Q: The target is a cupin from an FCB group bacterium, possibly a single domain of the protein, with this sequence: MARVLRSDEIEAKVLSDLAKRRTLTGENLMITRYEVKAGASFETHSHPEEQMGYVIKGKIEFFVGDPEQLYVFEGGTFFHFESNEPHRSHVMEDSMVIDVFSPPRPEYVPEAAG

The starting binder is a nanobody, numbered sequentially along its chain rather than by an antibody scheme: QVQLQESGGGLVQAGGSLRLSCAASGSISGIYYSGWYRQAPGKQRELLASISNGGRTVYADSVKDRFTISRDNAKNTVYLQINSLKPEDTAVYYCNSEKRIAPGLLEAYWGQGTQVTVSS

In silico complex, binder last:
Amino acid sequence: MARVLRSDEIEAKVLSDLAKRRTLTGENLMITRYEVKAGASFETHSHPEEQMGYVIKGKIEFFVGDPEQLYVFEGGTFFHFESNEPHRSHVMEDSMVIDVFSPPRPEYVPEAAG
Amino acid sequence: QVQLQESGGGLVQAGGSLRLSCAASGSISGIYYSGWYRQAPGKQRELLASISNGGRTVYADSVKDRFTISRDNAKNTVYLQINSLKPEDTAVYYCNSEKRIAPGLLEAYWGQGTQVTVSS
């Protein structure tokens, strides 16, 4: 059975004045849309869930791996992080980013539309 | 809430060196990352180097052989040593610091910048 939701039907998880996200969780996939403002940064983390993403708009510096390698993601960028690939980011311009995880991240499941 | 003051810029001949300083003051507890950026006229601001509170560093490929980032925690100061300077290094150099505001989430603070001009 299909689920079809508009963004305003999904409650945002507000992380701070600079960052919020909306999540839809399936059985094997999770999609999250981040809205992040310039000046936000995310600490290095890793997770077993494989991640892909797409930058809808904005500019984000990503530091990936160990040793870290710098990437600059702008609107139109597709990206892929292998399972357990460490990464952190600095948001340079107001950005909107789609993240997809497989399997779903347990931490985000309570936020998912239901 | 965090104030950053850059210093050490100026005019220098090609092949020369400068040491830039970024002193942090205010509510500086919780700063995890600091970095140096530059912006030349008509260009986007670019990251040059980043340093963590534990001393791990990252450099942009364009500068990794010539620039060194370091920090002095007692003085709350981050340095950028810039060697073998070329005319194309002419830019305003900015420091930033990133302070934790929630678990896993940081906020960036910027200095006003210091001019570096490299003459041929």

Where does it sit?

A: It lies across several strands of the target and their adjoining loops. Every structure and binding effect here is a computed estimate that experiments would have to confirm.

In CDR3, the binder's G104, L106 and A108 pair backbone to backbone with the target's E43, S41 and G39, while its E98 hydrogen bonds to the target's S41 and H90. The binder's Y37, L47, V58 and W110 cover a patch made of the target's E61, F63, E68, L70 and M92. Its Y33 and S50 both reach the target's R88.

Q: Taking that as the incumbent, does the binder mutation L106F gain or lose affinity?

A: It is predicted to lose a great deal. L106 pairs with the backbone of the target's S41 and packs against S41 and E43. With phenylalanine, no reliable binding arrangement emerges. The rigid ring may not fit where the leucine does.

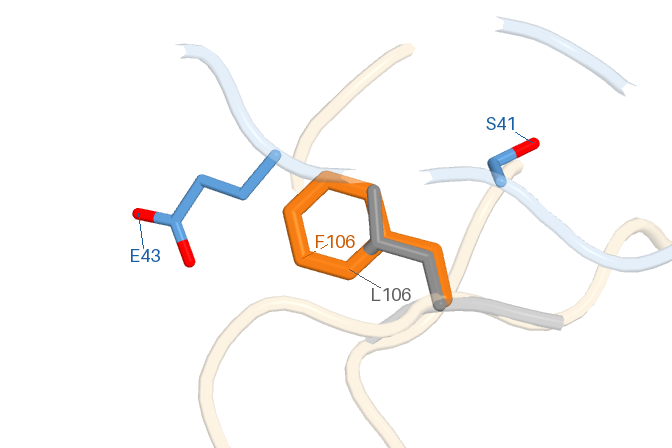
L106F beside the target's S41 and E43, with the old side chain gray, the new one orange and target residues blue. The close-ups each come from a single predicted structure, whose polar contacts are dashed; a bond that most other predictions lack is treated as absent in the text.

Q: How does G104L look for binding?

A: Unremarkable, with predicted binding about the same. Leucine keeps this CDR3 position's backbone hydrogen bond to the target's E43 and adds packing on that residue, while the binder's L105 now touches the target's A19. There seems to be room for a side chain but no clear reward, so glycine stays.

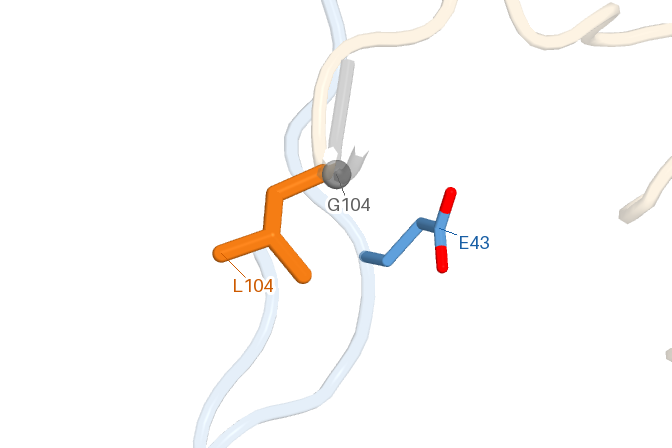
G104L with the target's E43.

Q: Would you expect S50K/R100M/L106I to improve, impair or maintain binding?

A: It likely impairs it severely. In the incumbent, S50 of CDR2 hydrogen bonds to the target's R88, R100 of CDR3 forms a salt bridge with the target's E43, and L106 lies against the paired strand. The variant has no dependable placement. Lysine could repel R88, methionine cannot form a salt bridge, and isoleucine changes the packing shape, but this design cannot separate those effects.

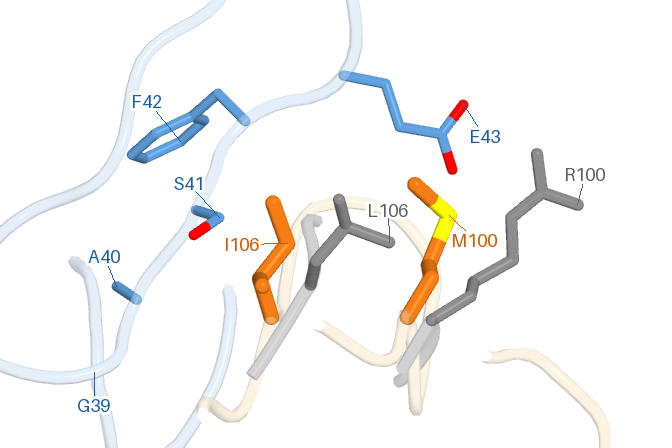
L106I and R100M laid onto the earlier design's pose, near the target's G39 to E43.

Q: Tell me what L106I alone does to affinity.

A: It lowers predicted affinity sharply. The leucine's contacts with the target's S41 and E43 give way to an uncertain complex. Isoleucine has the same size and similar hydrophobicity but branches closer to the backbone, so shape appears to matter. This mutation could suffice to explain the triple's loss, which leaves S50K and R100M unjudged.

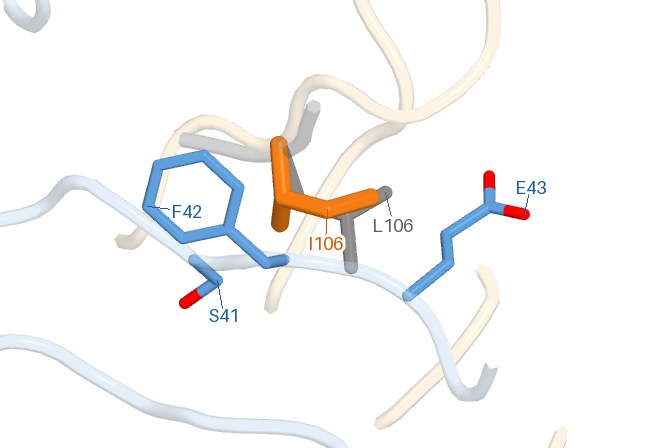
L106I with the target's S41, F42 and E43.

Q: Does L105Q gain or lose affinity against the incumbent?

A: It loses heavily in the prediction. L105 in CDR3 packs against the target's L15 and F42, and with glutamine the binder finds no convincing position. A polar amide is probably a poor partner for those hydrophobic side chains, since burying it costs hydrogen bonds to water.

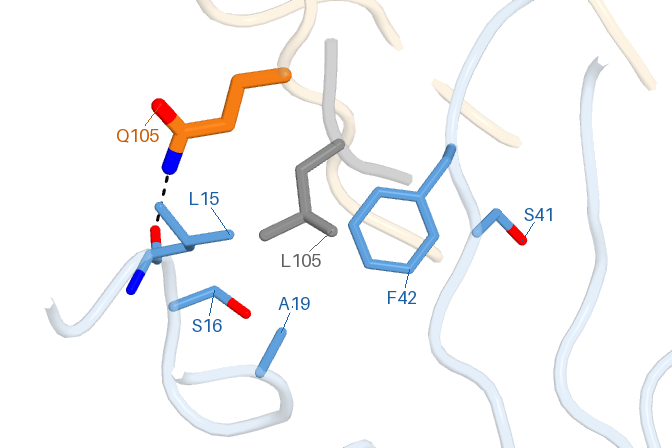
L105Q among the target's L15, S16, A19, S41 and F42.

Q: How does I28T look?

A: Promising: predicted binding improves. This CDR1 position makes no lasting contact with the target as either isoleucine or threonine, so the contacts do not explain the gain. An indirect effect on the loop is possible. The I28T design becomes the incumbent.

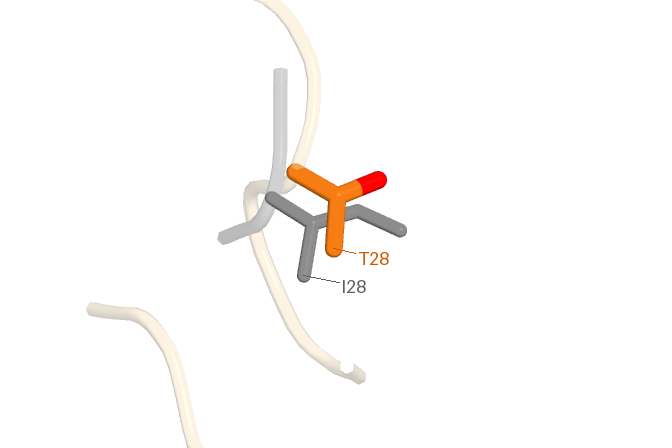
I28T, with no target residue near enough to be drawn.

Q: What is the estimate for V58F/E98L/E107R?

A: Binding is likely much impaired. In the incumbent, V58 of CDR2 rests on the target's F63 and E68. In CDR3, E98 hydrogen bonds to the target's S41 and packs on H90, while E107 touches the target's L18. The variant yields no trustworthy complex. Phenylalanine might crowd its patch, and leucine cannot make the glutamate's hydrogen bond, but this design alone singles out no mutation.

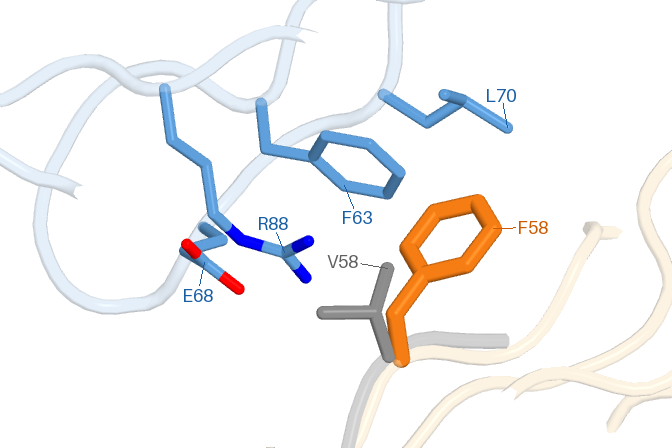
V58F laid onto the earlier design's pose, near the target's F63, E68, L70 and R88.

Q: What does S50A/L106F/A108S do to affinity?

A: It lowers it greatly, by prediction, and the binding arrangement is unresolved. Alanine removes the hydroxyl that bonds to the target's R88, and serine adds one where A108 pairs with and packs on the target's G39. Since L106F was already damaging alone, little can be concluded about the other two.

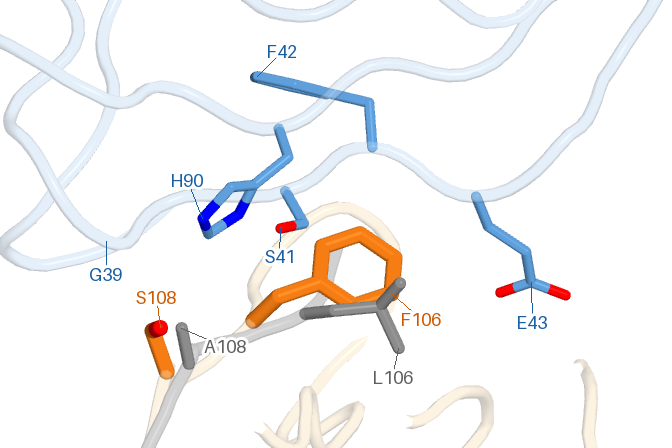
L106F and A108S laid onto the earlier design's pose, near the target's G39, S41, F42, E43 and H90.

Q: Does G104N gain or lose affinity?

A: It suffers a large predicted loss. Yet asparagine keeps the backbone pairing with the target's E43 and adds another hydrogen bond to that residue. The binder's Y37 also gains a hydrogen bond to the target's H90, and its L105 touches the target's A19. These contacts do not account for the loss, and because leucine was tolerated here, bulk alone is an unlikely cause.

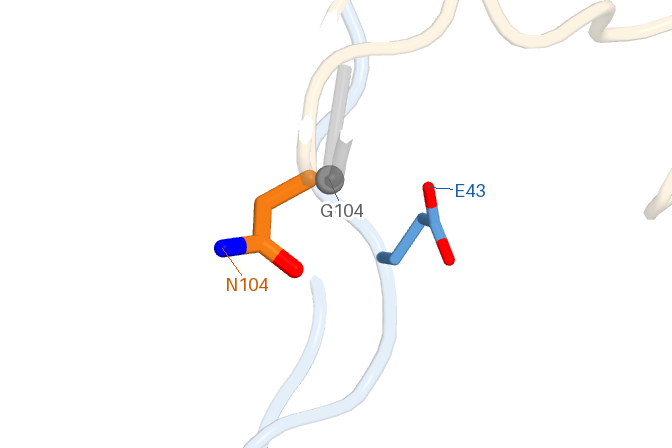
G104N with the target's E43.

Q: How does E98R/G104K/L105K look for binding?

A: Poor; modelled binding deteriorates drastically, with no settled placement. The mutations reverse the charge beside the target's S41 and H90, add a long side chain beside its E43, and put lysine against its L15 and F42. That last change echoes L105Q by removing a hydrophobic contact, though any of the three could contribute.

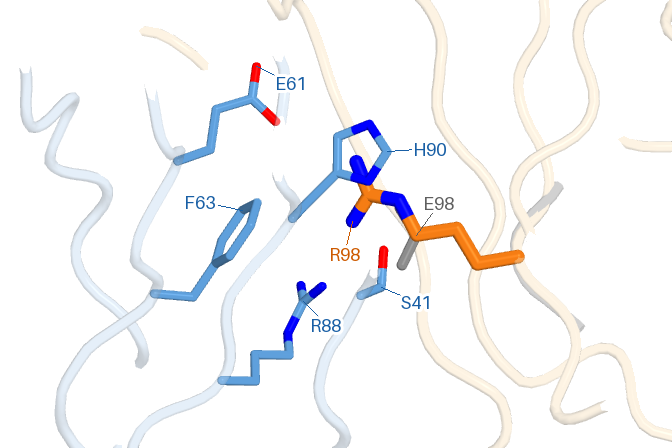
E98R laid onto the earlier design's pose, near the target's S41, E61, F63, R88 and H90.

Q: Is L106R likely to improve, impair or maintain binding?

A: It likely impairs it badly. Leucine packs against the target's S41 and E43, and although arginine might seem a partner for that glutamate, no credible complex forms. A long, charged side chain probably cannot reproduce the leucine's fit.

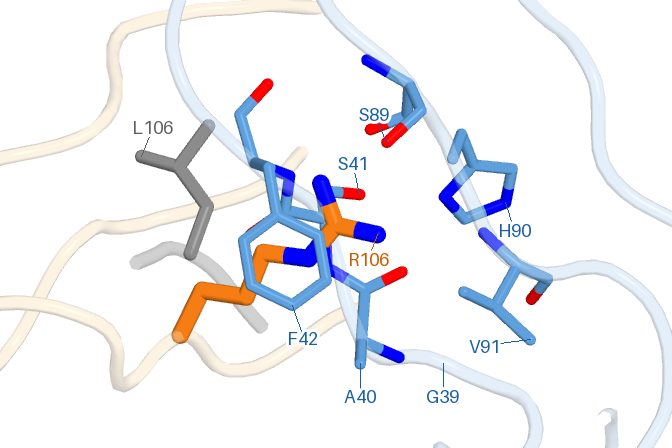
L106R laid onto the earlier design's pose, near the target's G39 to F42 and S89 to V91.

Q: Tell me what L106Q does.

A: It lowers predicted affinity steeply, again leaving the binder's position uncertain where leucine had paired with the target's S41. Aromatic, beta-branched, charged and neutral polar replacements have all fared badly, suggesting that this spot needs both leucine's shape and its hydrophobicity.

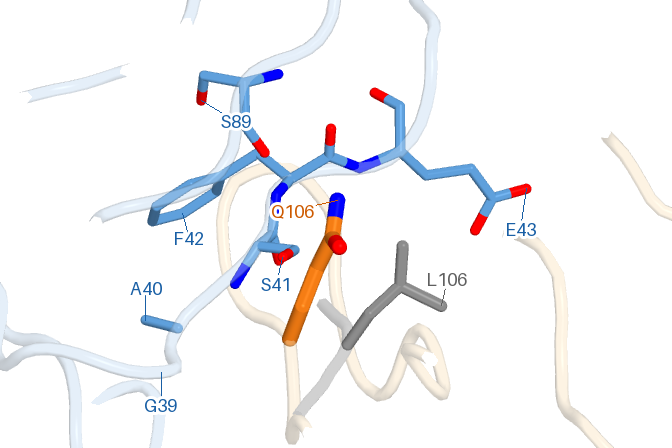
L106Q laid onto the earlier design's pose, near the target's G39 to E43 and S89.

Q: Does E107R alone gain or lose affinity?

A: It gains predicted affinity. Glutamate here only packed on the target's L18. Arginine keeps that contact and forms a salt bridge with the target's D17, and the binder's framework R45 picks up a backbone hydrogen bond to the target's K59. Putting a positive charge in place of a negative one near an aspartate plausibly explains the gain. It also points to V58F, E98L or their combination as the trouble in that earlier triple. The incumbent now carries I28T/E107R.

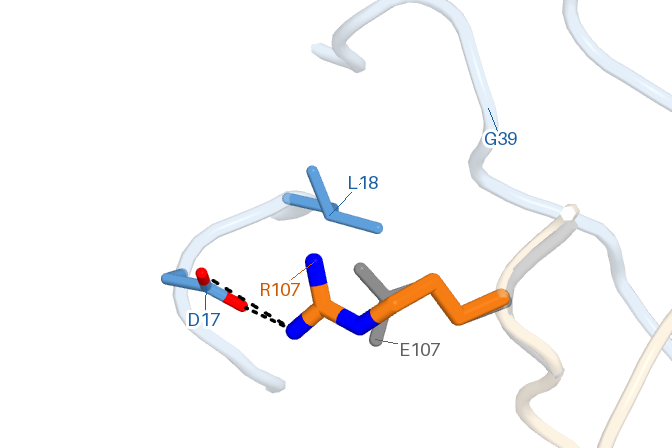
E107R with the target's D17, L18 and G39.

Q: How does A108V look?

A: Predicted binding is essentially unchanged. Valine keeps the alanine's pairing and packing with the target's G39 and reaches its H90, which the binder's Y37 and W110 now also contact. In exchange, the binder loses contacts from R45 to the target's K59, from L47 to E61 and from E98 to H90. The changes may simply offset each other, and the incumbent stands.

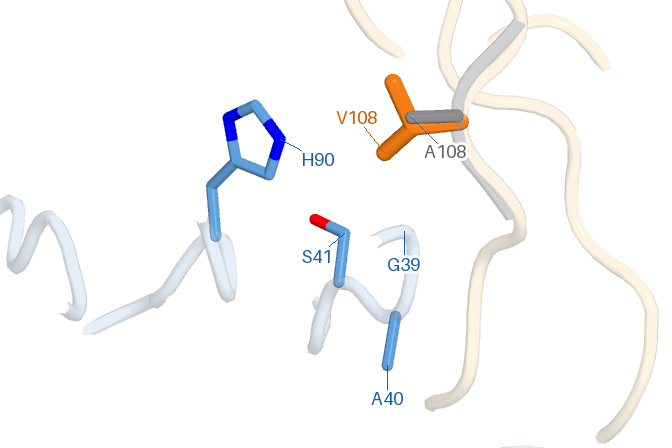
A108V with the target's G39, A40, S41 and H90.

Q: What would you estimate for S34N/A102S/A108D?

A: It likely improves binding. Position 34 in CDR1 has no steady target contact before or after, and position 102 in CDR3 goes from none to grazing the target's L15. D108 retains the alanine's contacts with the target's G39, and both packs on and hydrogen bonds to H90. Elsewhere, the binder's Y33 gains a hydrogen bond to the target's T44 backbone, Y37 gains one to H90, and E98 packs on S41.

A carboxylate suits a histidine partner and offers a bond that valine cannot. That makes A108D a plausible contributor, but it is never tested alone. All three mutations join the incumbent.

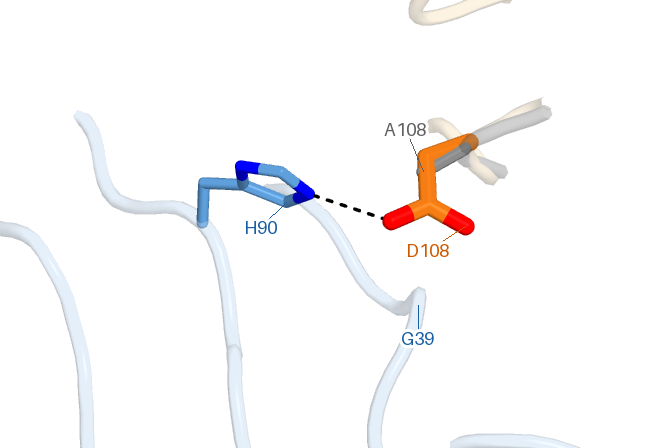
A108D with the target's G39 and H90.

Q: What does Y33E do to affinity?

A: It lowers it substantially in the prediction. Y33 in CDR1 hydrogen bonds to the target's T44, including its backbone, and packs on R88. Glutamate trades all of that for a salt bridge with R88. The charge pair apparently cannot replace the ring's packing and the hydroxyl's reach, so tyrosine stays.

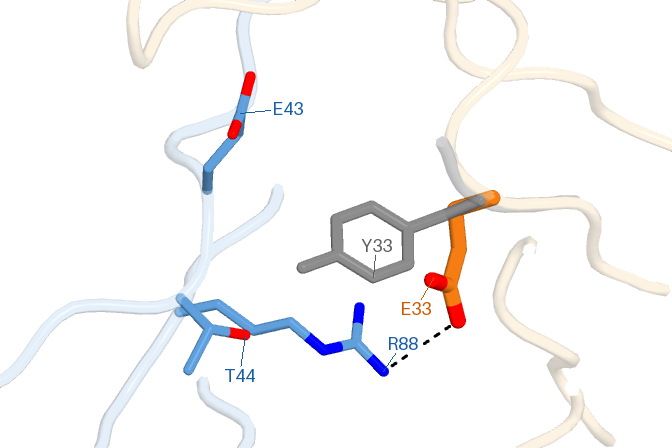
Y33E with the target's E43, T44 and R88.

Q: Which design is best overall?

A: The one carrying I28T/S34N/A102S/E107R/A108D, which is predicted to bind far better than the start, through a confidently modelled interface: QVQLQESGGGLVQAGGSLRLSCAASGSTSGIYYNGWYRQAPGKQRELLASISNGGRTVYADSVKDRFTISRDNAKNTVYLQINSLKPEDTAVYYCNSEKRISPGLLRDYWGQGTQVTVSS

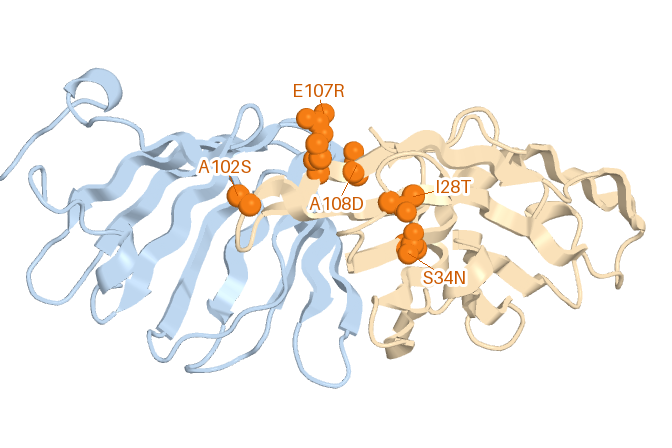
The final complex, with the target pale blue, the binder pale orange and side chains that differ from the start as orange spheres.

Q: What does this target want from a binder?

A: The predictions favor a CDR3 whose positions 104, 106 and 108 pair with the backbone of the target's E43, S41 and G39. They favor leucine specifically at binder position 106, and a hydrophobic residue at 105 against the target's L15 and F42. Around that core, they favor arginine at 107 for the target's D17, tyrosine at 33 for its T44 and R88, and, more tentatively, aspartate at 108 for its H90. Threonine at 28 helps for no evident reason, and 104 accepts glycine or leucine.

The best design also keeps the binder's E98, S50 and V58, changed only in combinations, and its untested Y37, L47 and W110 over the target's E61, F63, L70 and M92. The predictions argue against replacing L106, making 105 polar, placing asparagine at 104, or giving up the contacts of Y33 for a salt bridge.